The surface this binder covered lay near the C-terminal end of precorrin-2 dehydrogenase from Eubacteriales: a stretch of helices and connecting loops, with greasy side chains set among charged ones. The binder was a three-helix miniprotein of 63 residues. Every structure and verdict you will meet came from prediction, and none was checked by experiment.

Here is the target: MYKDSRENIHREEQLEYIMLSLLSNKINVLIIGGGEASLIKTKTFLNGGCNVTVVAKEFLEDFKNLQSNRLHIIKGEYDESLLNDCHIVILAIGDSEKINEVKKHCDKRCKIYINCKDYKDGMGAVPINIKSEEAIIGINTLKGNPKALKMMSNDFKDKLKSYDKFIKTTSIIRNNAKKFKDKKKEILNFIVCNDFKDVIEKGMGKTLLKLFYEDELVDELFKD

And here is the starting binder: DDEEEFDEELDEYVEFLAEEDPDVDEDELRKILRRLIKRRSNGNFKVNMKYLRRLLRRFRRRR

Co-folded model of the target and the binder:
């Protein structure tokens, strides 16, 4: 059937995303709207560490519970000049004419915009961000399946947490191995594996590594 | 040969760890360590026999 050359069928089956890790303290987000969708996205970007400006004529009372030096509230109407200092625009309004106006302003300025109600009407969607002490992953389903994504997120968080000790330990070793340039690559190739992760989890990483390397070298590798 | 001697001494070490820590799965740890040894052996490494013998002397005093 997909021997049919109709573009609508192929375009619907080939939706693609690209993921970026952004340094949040350098990212300015403009959120347009003061309702529930705006409140949720405001919390999301503030929790991620972004600088957030929210503009609306009216706001839900729960906005008063937000306490952050990275949050700027503007009670009023959206104005095109608000785009001057933002990188990302979140459309959390229902007015189609206003949405189209903002999209045109963003396109002219190459700003990234996301429509909270319809990700296909914007440039993307905000992924679920799953964070541990040492790592972060962002997840979307390719065809929109929020219940499946929610079910996955708890399992992925547990799995990510299970790597924290390994990541921390091997990061310390990697940094200290800079002093031993001729051995650094070989050491890292040896220790970055599931078996050594298991040994670290058992509390035996340093002791076991001494089976393979001189005591003095291993002591240097594990210095914190 | 040196690899066989190491394997025998490693088995003794694993048995000692299992006696000292009831949470240690002896068979699992042995398999992990043997895989790590194989992972290294293709790289022309030498096992630190000095360290292992030091540990075994501690274990022999208990036995």

Residues numbered up to 63 belong to the binder, and all higher numbers to the target. Each mutant was built on, and compared with, the best design so far, which I'll call the incumbent.

We begin in helix 2 with p.Arg40Phe, which came out ahead in the prediction. Arginine had lain against Phe190, Phe212 and Tyr213, with a salt bridge to Glu186 and a hydrogen bond to Tyr213. Phenylalanine kept only the packing, and helix 3 also shed contacts with Leu211 and Asp215. Presumably a ring suited these aromatic neighbours well enough to outweigh the losses. This mutant became the incumbent.

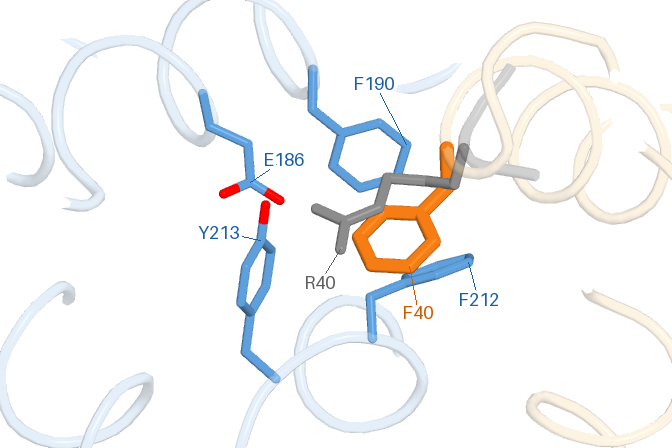
The p.Arg40Phe swap beside Glu186, Phe190, Phe212 and Tyr213, with the old side chain gray, the new one orange and target residues blue. Here and below, any dashes link polar atoms that lie close in one sampled model; the text counts only contacts that most of the models share.

At the same position, p.Phe40Gln was expected to hurt. Where the ring had nestled among target aromatics there was now a polar amide, and no reliable binding pose emerged. Glutamine probably offered neither phenylalanine's greasy face nor arginine's charge.

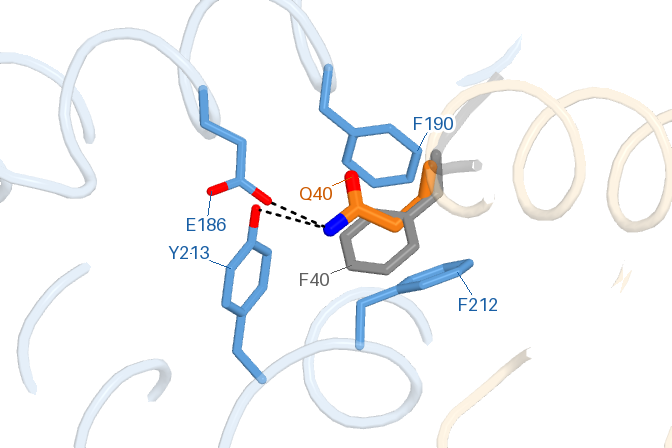
The p.Phe40Gln swap with Glu186, Phe190, Phe212 and Tyr213.

For p.Ile32Ala with p.Arg58Lys, the predicted effect was negative. Ile32 in helix 2 had rested on Asp195, and Arg58 in helix 3 had paired with Glu214. Alanine removes bulk and lysine changes the geometry of the charge, but the mutant could not be placed with confidence, and either swap might have been responsible.

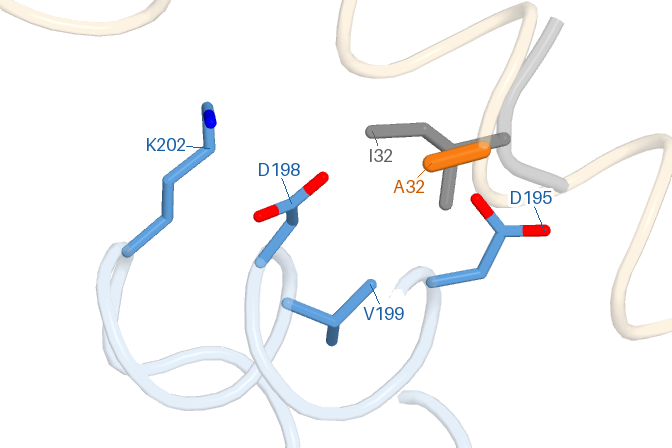
The p.Ile32Ala swap near Asp195, Asp198, Val199 and Lys202.

Then came p.Ile37Leu, in helix 2, and it was expected to help. Both isomers touched Phe212. Around them, Leu36 picked up Leu208 and Arg58 hydrogen-bonded to the backbone of Leu211, while Tyr13 left Leu208 and Leu55 left Leu211. Leucine favors helices more than isoleucine does and may have let this one settle better. The swap was carried forward.

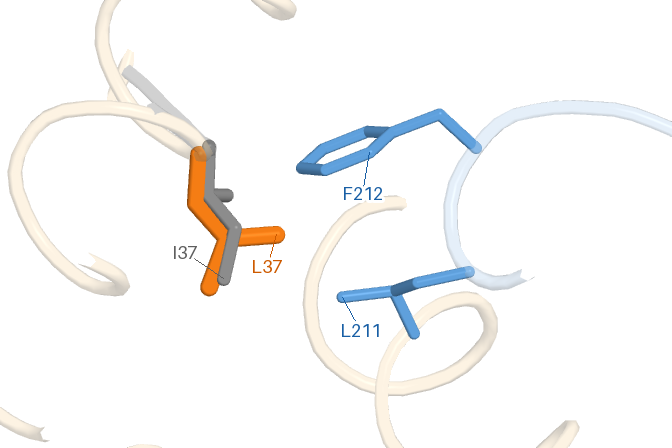
The p.Ile37Leu swap beside Leu211 and Phe212.

Combining p.Val24Leu with p.Ile32Tyr put the mutant far behind in the prediction. Val24, in the loop after helix 1, had touched Met204, and Ile32 had touched Asp195. Both replacements were larger, so crowding was plausible, but there was no trustworthy pose to show it.

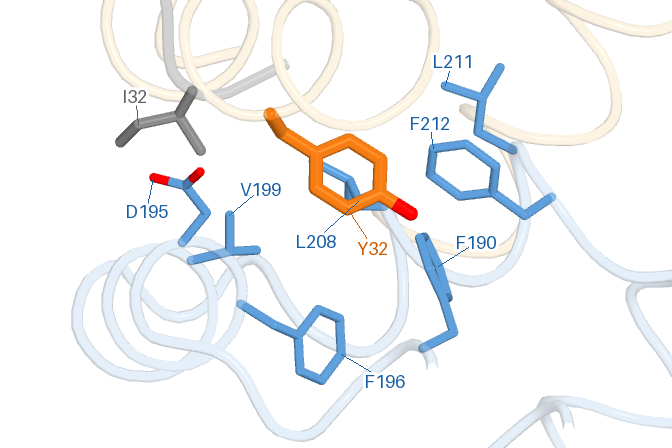
The p.Ile32Tyr swap, overlaid on the earlier design's pose, with target residues including Phe190, Asp195 and Val199.

The pair p.Leu36Thr and p.Phe40Tyr was expected to hurt badly. Leu36, in helix 2, had spanned Phe190, Asp195 and Leu208, next to Phe40 in its aromatic cluster. Each swap brought a hydroxyl into largely oily surroundings, which could be costly, and the docking became uncertain.

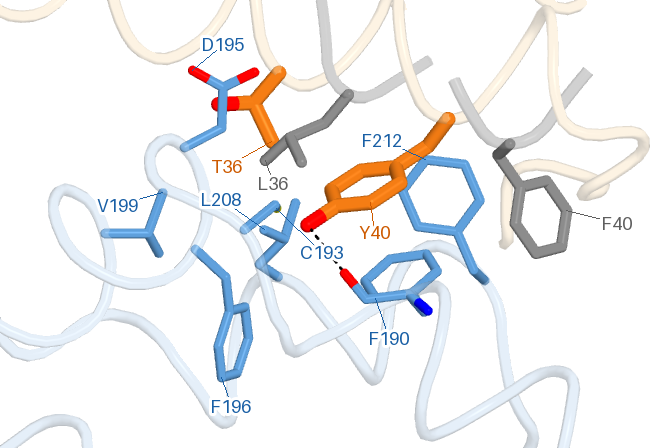
The p.Leu36Thr and p.Phe40Tyr swaps, with target residues including Phe190, Leu208 and Phe212.

What about p.Leu36Ile alone? The predicted effect was strongly negative, again without a dependable pose. Isoleucine is as greasy as leucine but branches closer to the backbone, as threonine does. I infer that fitting between Phe190, Asp195 and Leu208 depended on leucine's shape.

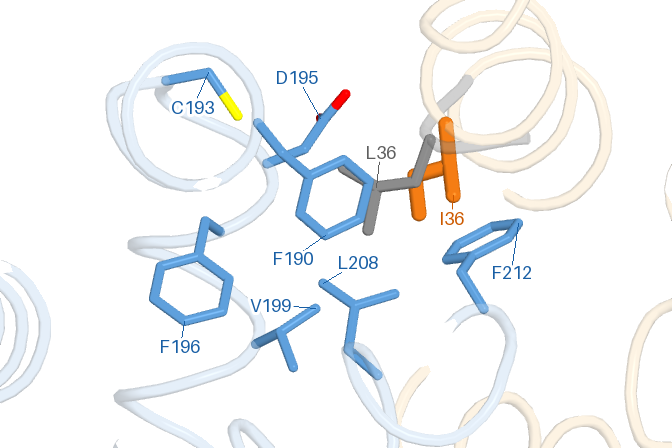
The p.Leu36Ile swap, with target residues including Phe190, Asp195 and Leu208.

In helix 3, p.Leu56Ile came out far behind in the prediction. Leu56 had only grazed Leu211, yet the mutant found no convincing placement. So faint a contact did not explain that; perhaps the binder's own packing suffered.

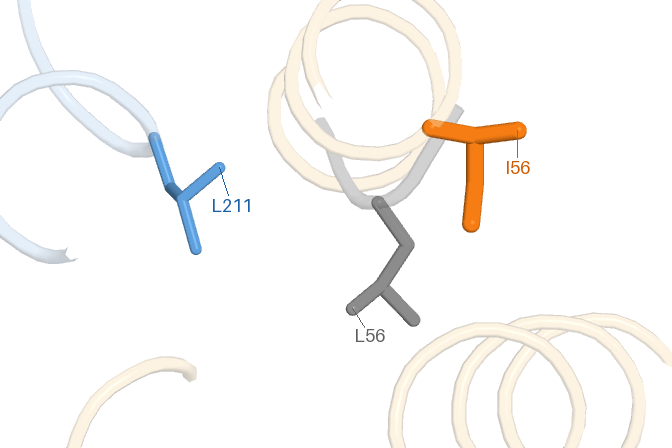
The p.Leu56Ile swap near Leu211.

In the loop after helix 1, p.Asp21Tyr with p.Val24Glu had a positive predicted effect. Asp21 had made no lasting contact, whereas tyrosine lay on Met204 and hydrogen-bonded to Thr207. Position 24 traded its contact with Met204 for a salt bridge to Lys202. Elsewhere, Leu36 shifted from Leu208 to Phe212, and Leu56 settled on Leu211. Both swaps looked chemically well matched, and they entered the incumbent together.

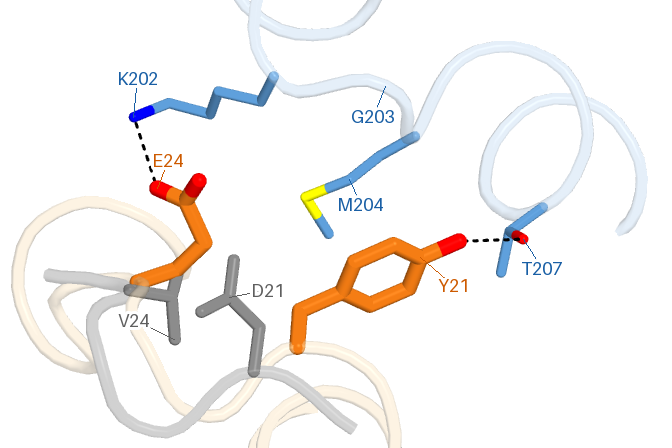
The p.Asp21Tyr and p.Val24Glu swaps beside Lys202, Gly203, Met204 and Thr207.

The mutant p.Tyr21Thr was expected to hurt considerably. Threonine still touched Met204, but the bond to Thr207 vanished, Leu36 slipped back from Phe212 to Leu208, and Arg62 left Lys210. A hydroxyl alone was apparently not enough: tyrosine's ring probably supplied both surface and reach.

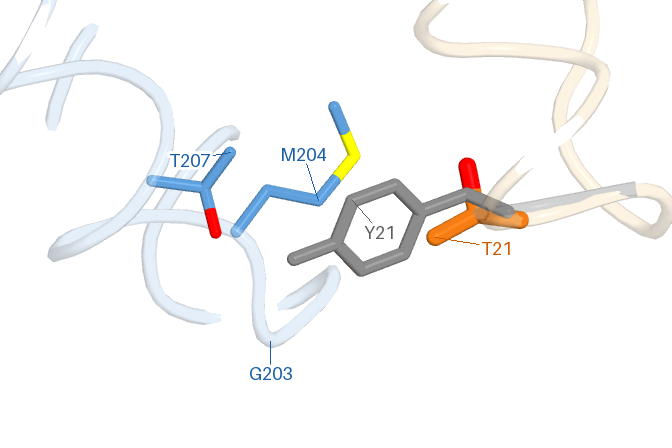
The p.Tyr21Thr swap near Gly203, Met204 and Thr207.

Two swaps in helix 3, p.Leu56Ser and p.Arg62Ala, fell well behind in the prediction. Leu56 had packed against Leu211, while Arg62 had bonded to the backbone of Lys210 and paired with Asp215. Neither small replacement held on to the target. Leu17, Leu33 and Arg58 lost contacts too, although Leu55 gained Leu211. The grip seemed to loosen broadly, with the blame impossible to divide.

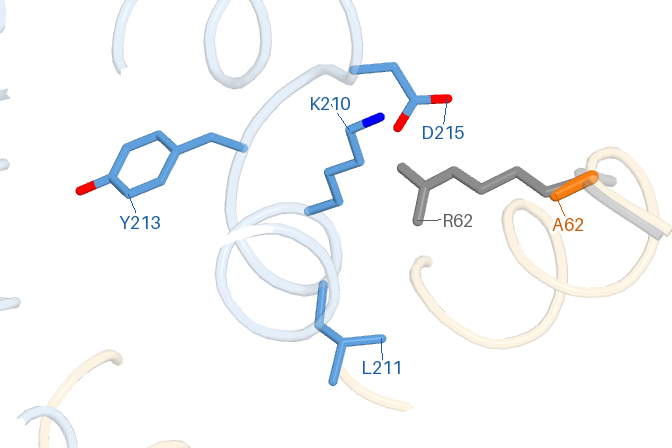
The p.Arg62Ala swap with Lys210, Leu211, Tyr213 and Asp215.

With p.Leu29Trp, in helix 2, the predicted effect was sharply negative. Leucine had sat on Met204, and tryptophan covered Lys202 as well. Some neighbours found new contacts, but Leu17 lost Met204, Tyr21 lost its bond to Thr207, and Glu28 lost its salt bridge to Lys202. The bulky indole seemingly displaced more than it added.

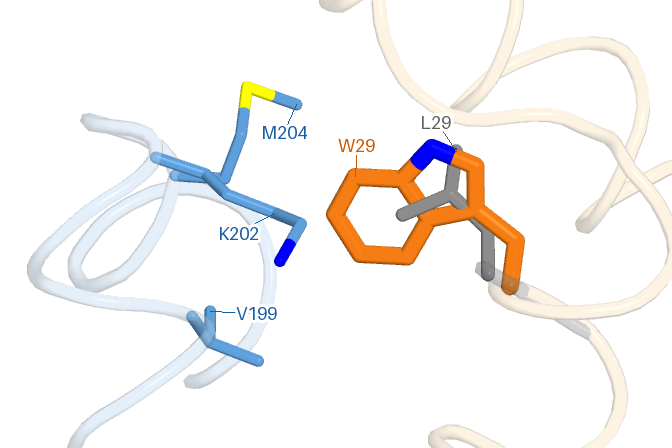
The p.Leu29Trp swap beside Val199, Lys202 and Met204.

Together, p.Leu33Ile and p.Arg61Ala came out ahead in the prediction. Position 33, in helix 2, touched Leu208 before and after, and position 61, in helix 3, had no stable target contact either way. Leu56 even lost its packing on Leu211, as did Arg62 on Lys210, so the contacts left the gain unexplained. Both swaps were kept.

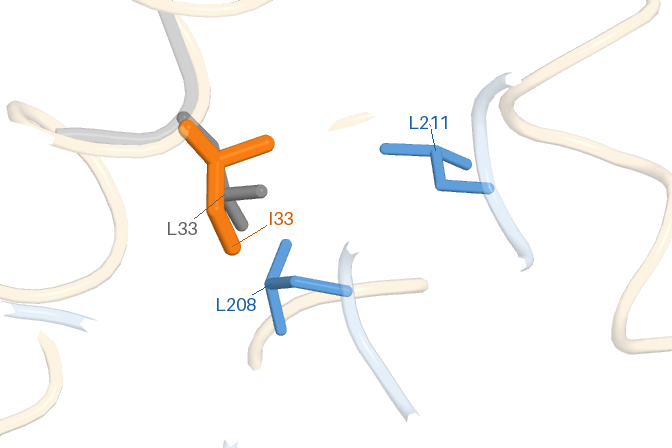
The p.Leu33Ile swap beside Leu208 and Leu211.

Next, p.Ile33Val with p.Arg58Lys was expected to hurt a great deal. The shorter valine merely brushed Leu208 and Leu211. Arg58 had hydrogen-bonded to the backbone of Lys210, Leu211 and Tyr213 and paired with Glu214; lysine instead paired with Asp215, which Arg62 lost. Lysine has fewer hydrogen-bond donors, so keeping the charge may not have sufficed, though valine could have contributed too.

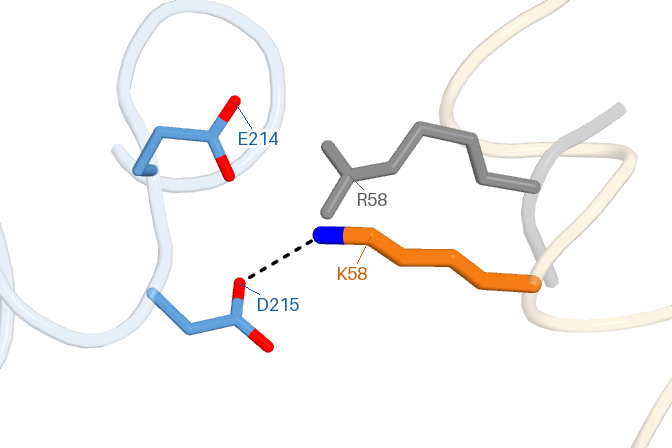
The p.Arg58Lys swap near Glu214 and Asp215, with the old binder overlaid on the new pose.

Back in helix 2, p.Leu37Pro landed far behind in the prediction. Leucine had leaned on Phe212, and with proline no credible complex appeared. Proline lacks the backbone hydrogen a helix needs, so it likely distorted the segment carrying Leu36 and Phe40.

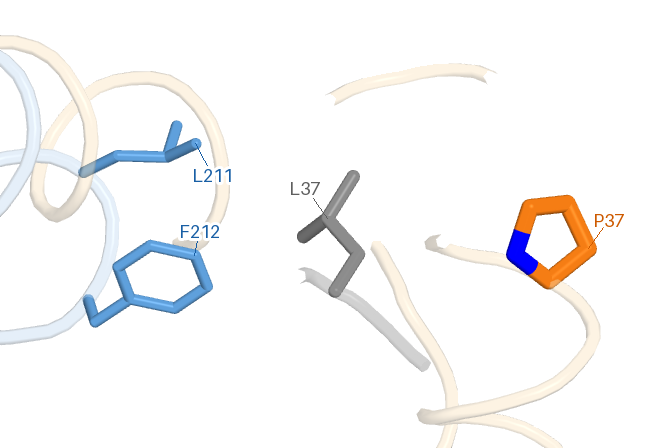
The p.Leu37Pro swap, overlaid on the earlier design's pose, with Leu211 and Phe212.

For p.Tyr13Met with p.Arg58Phe, the predicted effect was heavily negative. Methionine, in helix 1, preserved tyrosine's contact with Leu211. Phenylalanine simply lay against Asp215, without arginine's backbone bonds or its salt bridge to Glu214. Ile33 also lost Leu208, and Arg62 its pairing with Asp215. A ring probably suited this polar edge poorly, although that swap was never tested alone.

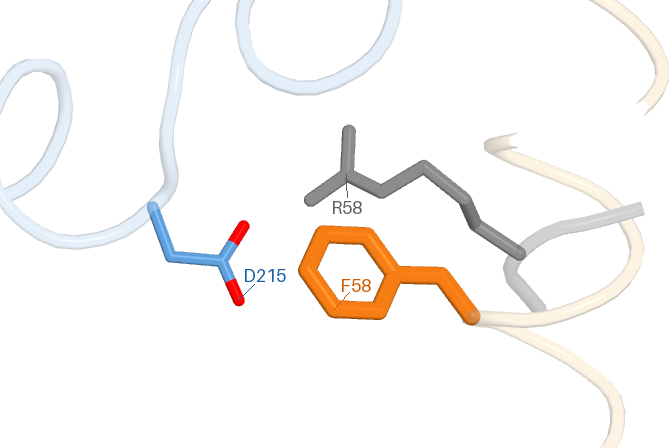
The p.Arg58Phe swap near Asp215, with the old binder overlaid on the new pose.

So the best design carried p.Asp21Tyr, p.Val24Glu, p.Leu33Ile, p.Ile37Leu, p.Arg40Phe and p.Arg61Ala. It came out far ahead of the start in the prediction, with a confidently modelled interface.

Its sequence was: DDEEEFDEELDEYVEFLAEEYPDEDEDELRKIIRRLLKRFSNGNFKVNMKYLRRLLRRFRARR

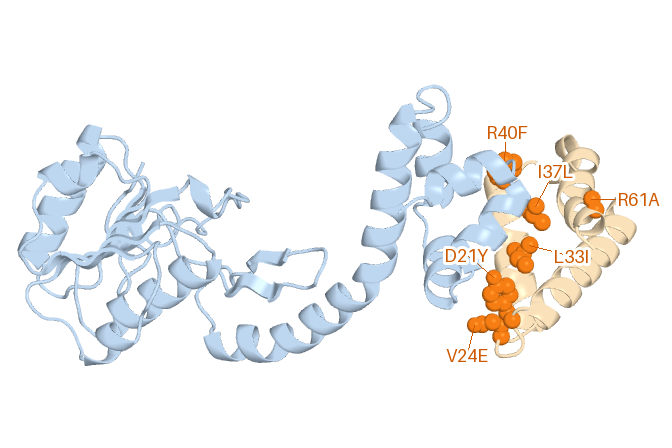
The final complex, with the target pale blue, the binder pale orange and side chains that differ from the start as orange spheres.

What, then, did this target want? The predictions favored a greasy helix 2 against the target's Phe190, Leu208 and Phe212, with phenylalanine at 40, leucine at 36 and 37, and isoleucine at 33, although that one arrived with another swap. Near Met204 they favored leucine at 29 and a tyrosine at 21 that could reach Thr207.

Around that core, the favored design matched charges: Glu24 and Glu28 to Lys202, Arg35 to Asp195, Arg58 to Glu214 and Arg62 to Asp215, with Arg39 and Arg58 also bonding to the target's backbone. The predictions disfavored glutamine at 40, tryptophan at 29, proline at 37, and isoleucine at 36 or 56. Every mutant that replaced Ile32 or Arg58 fell behind too, always in company with another swap, so treat those two as worth keeping on weaker evidence.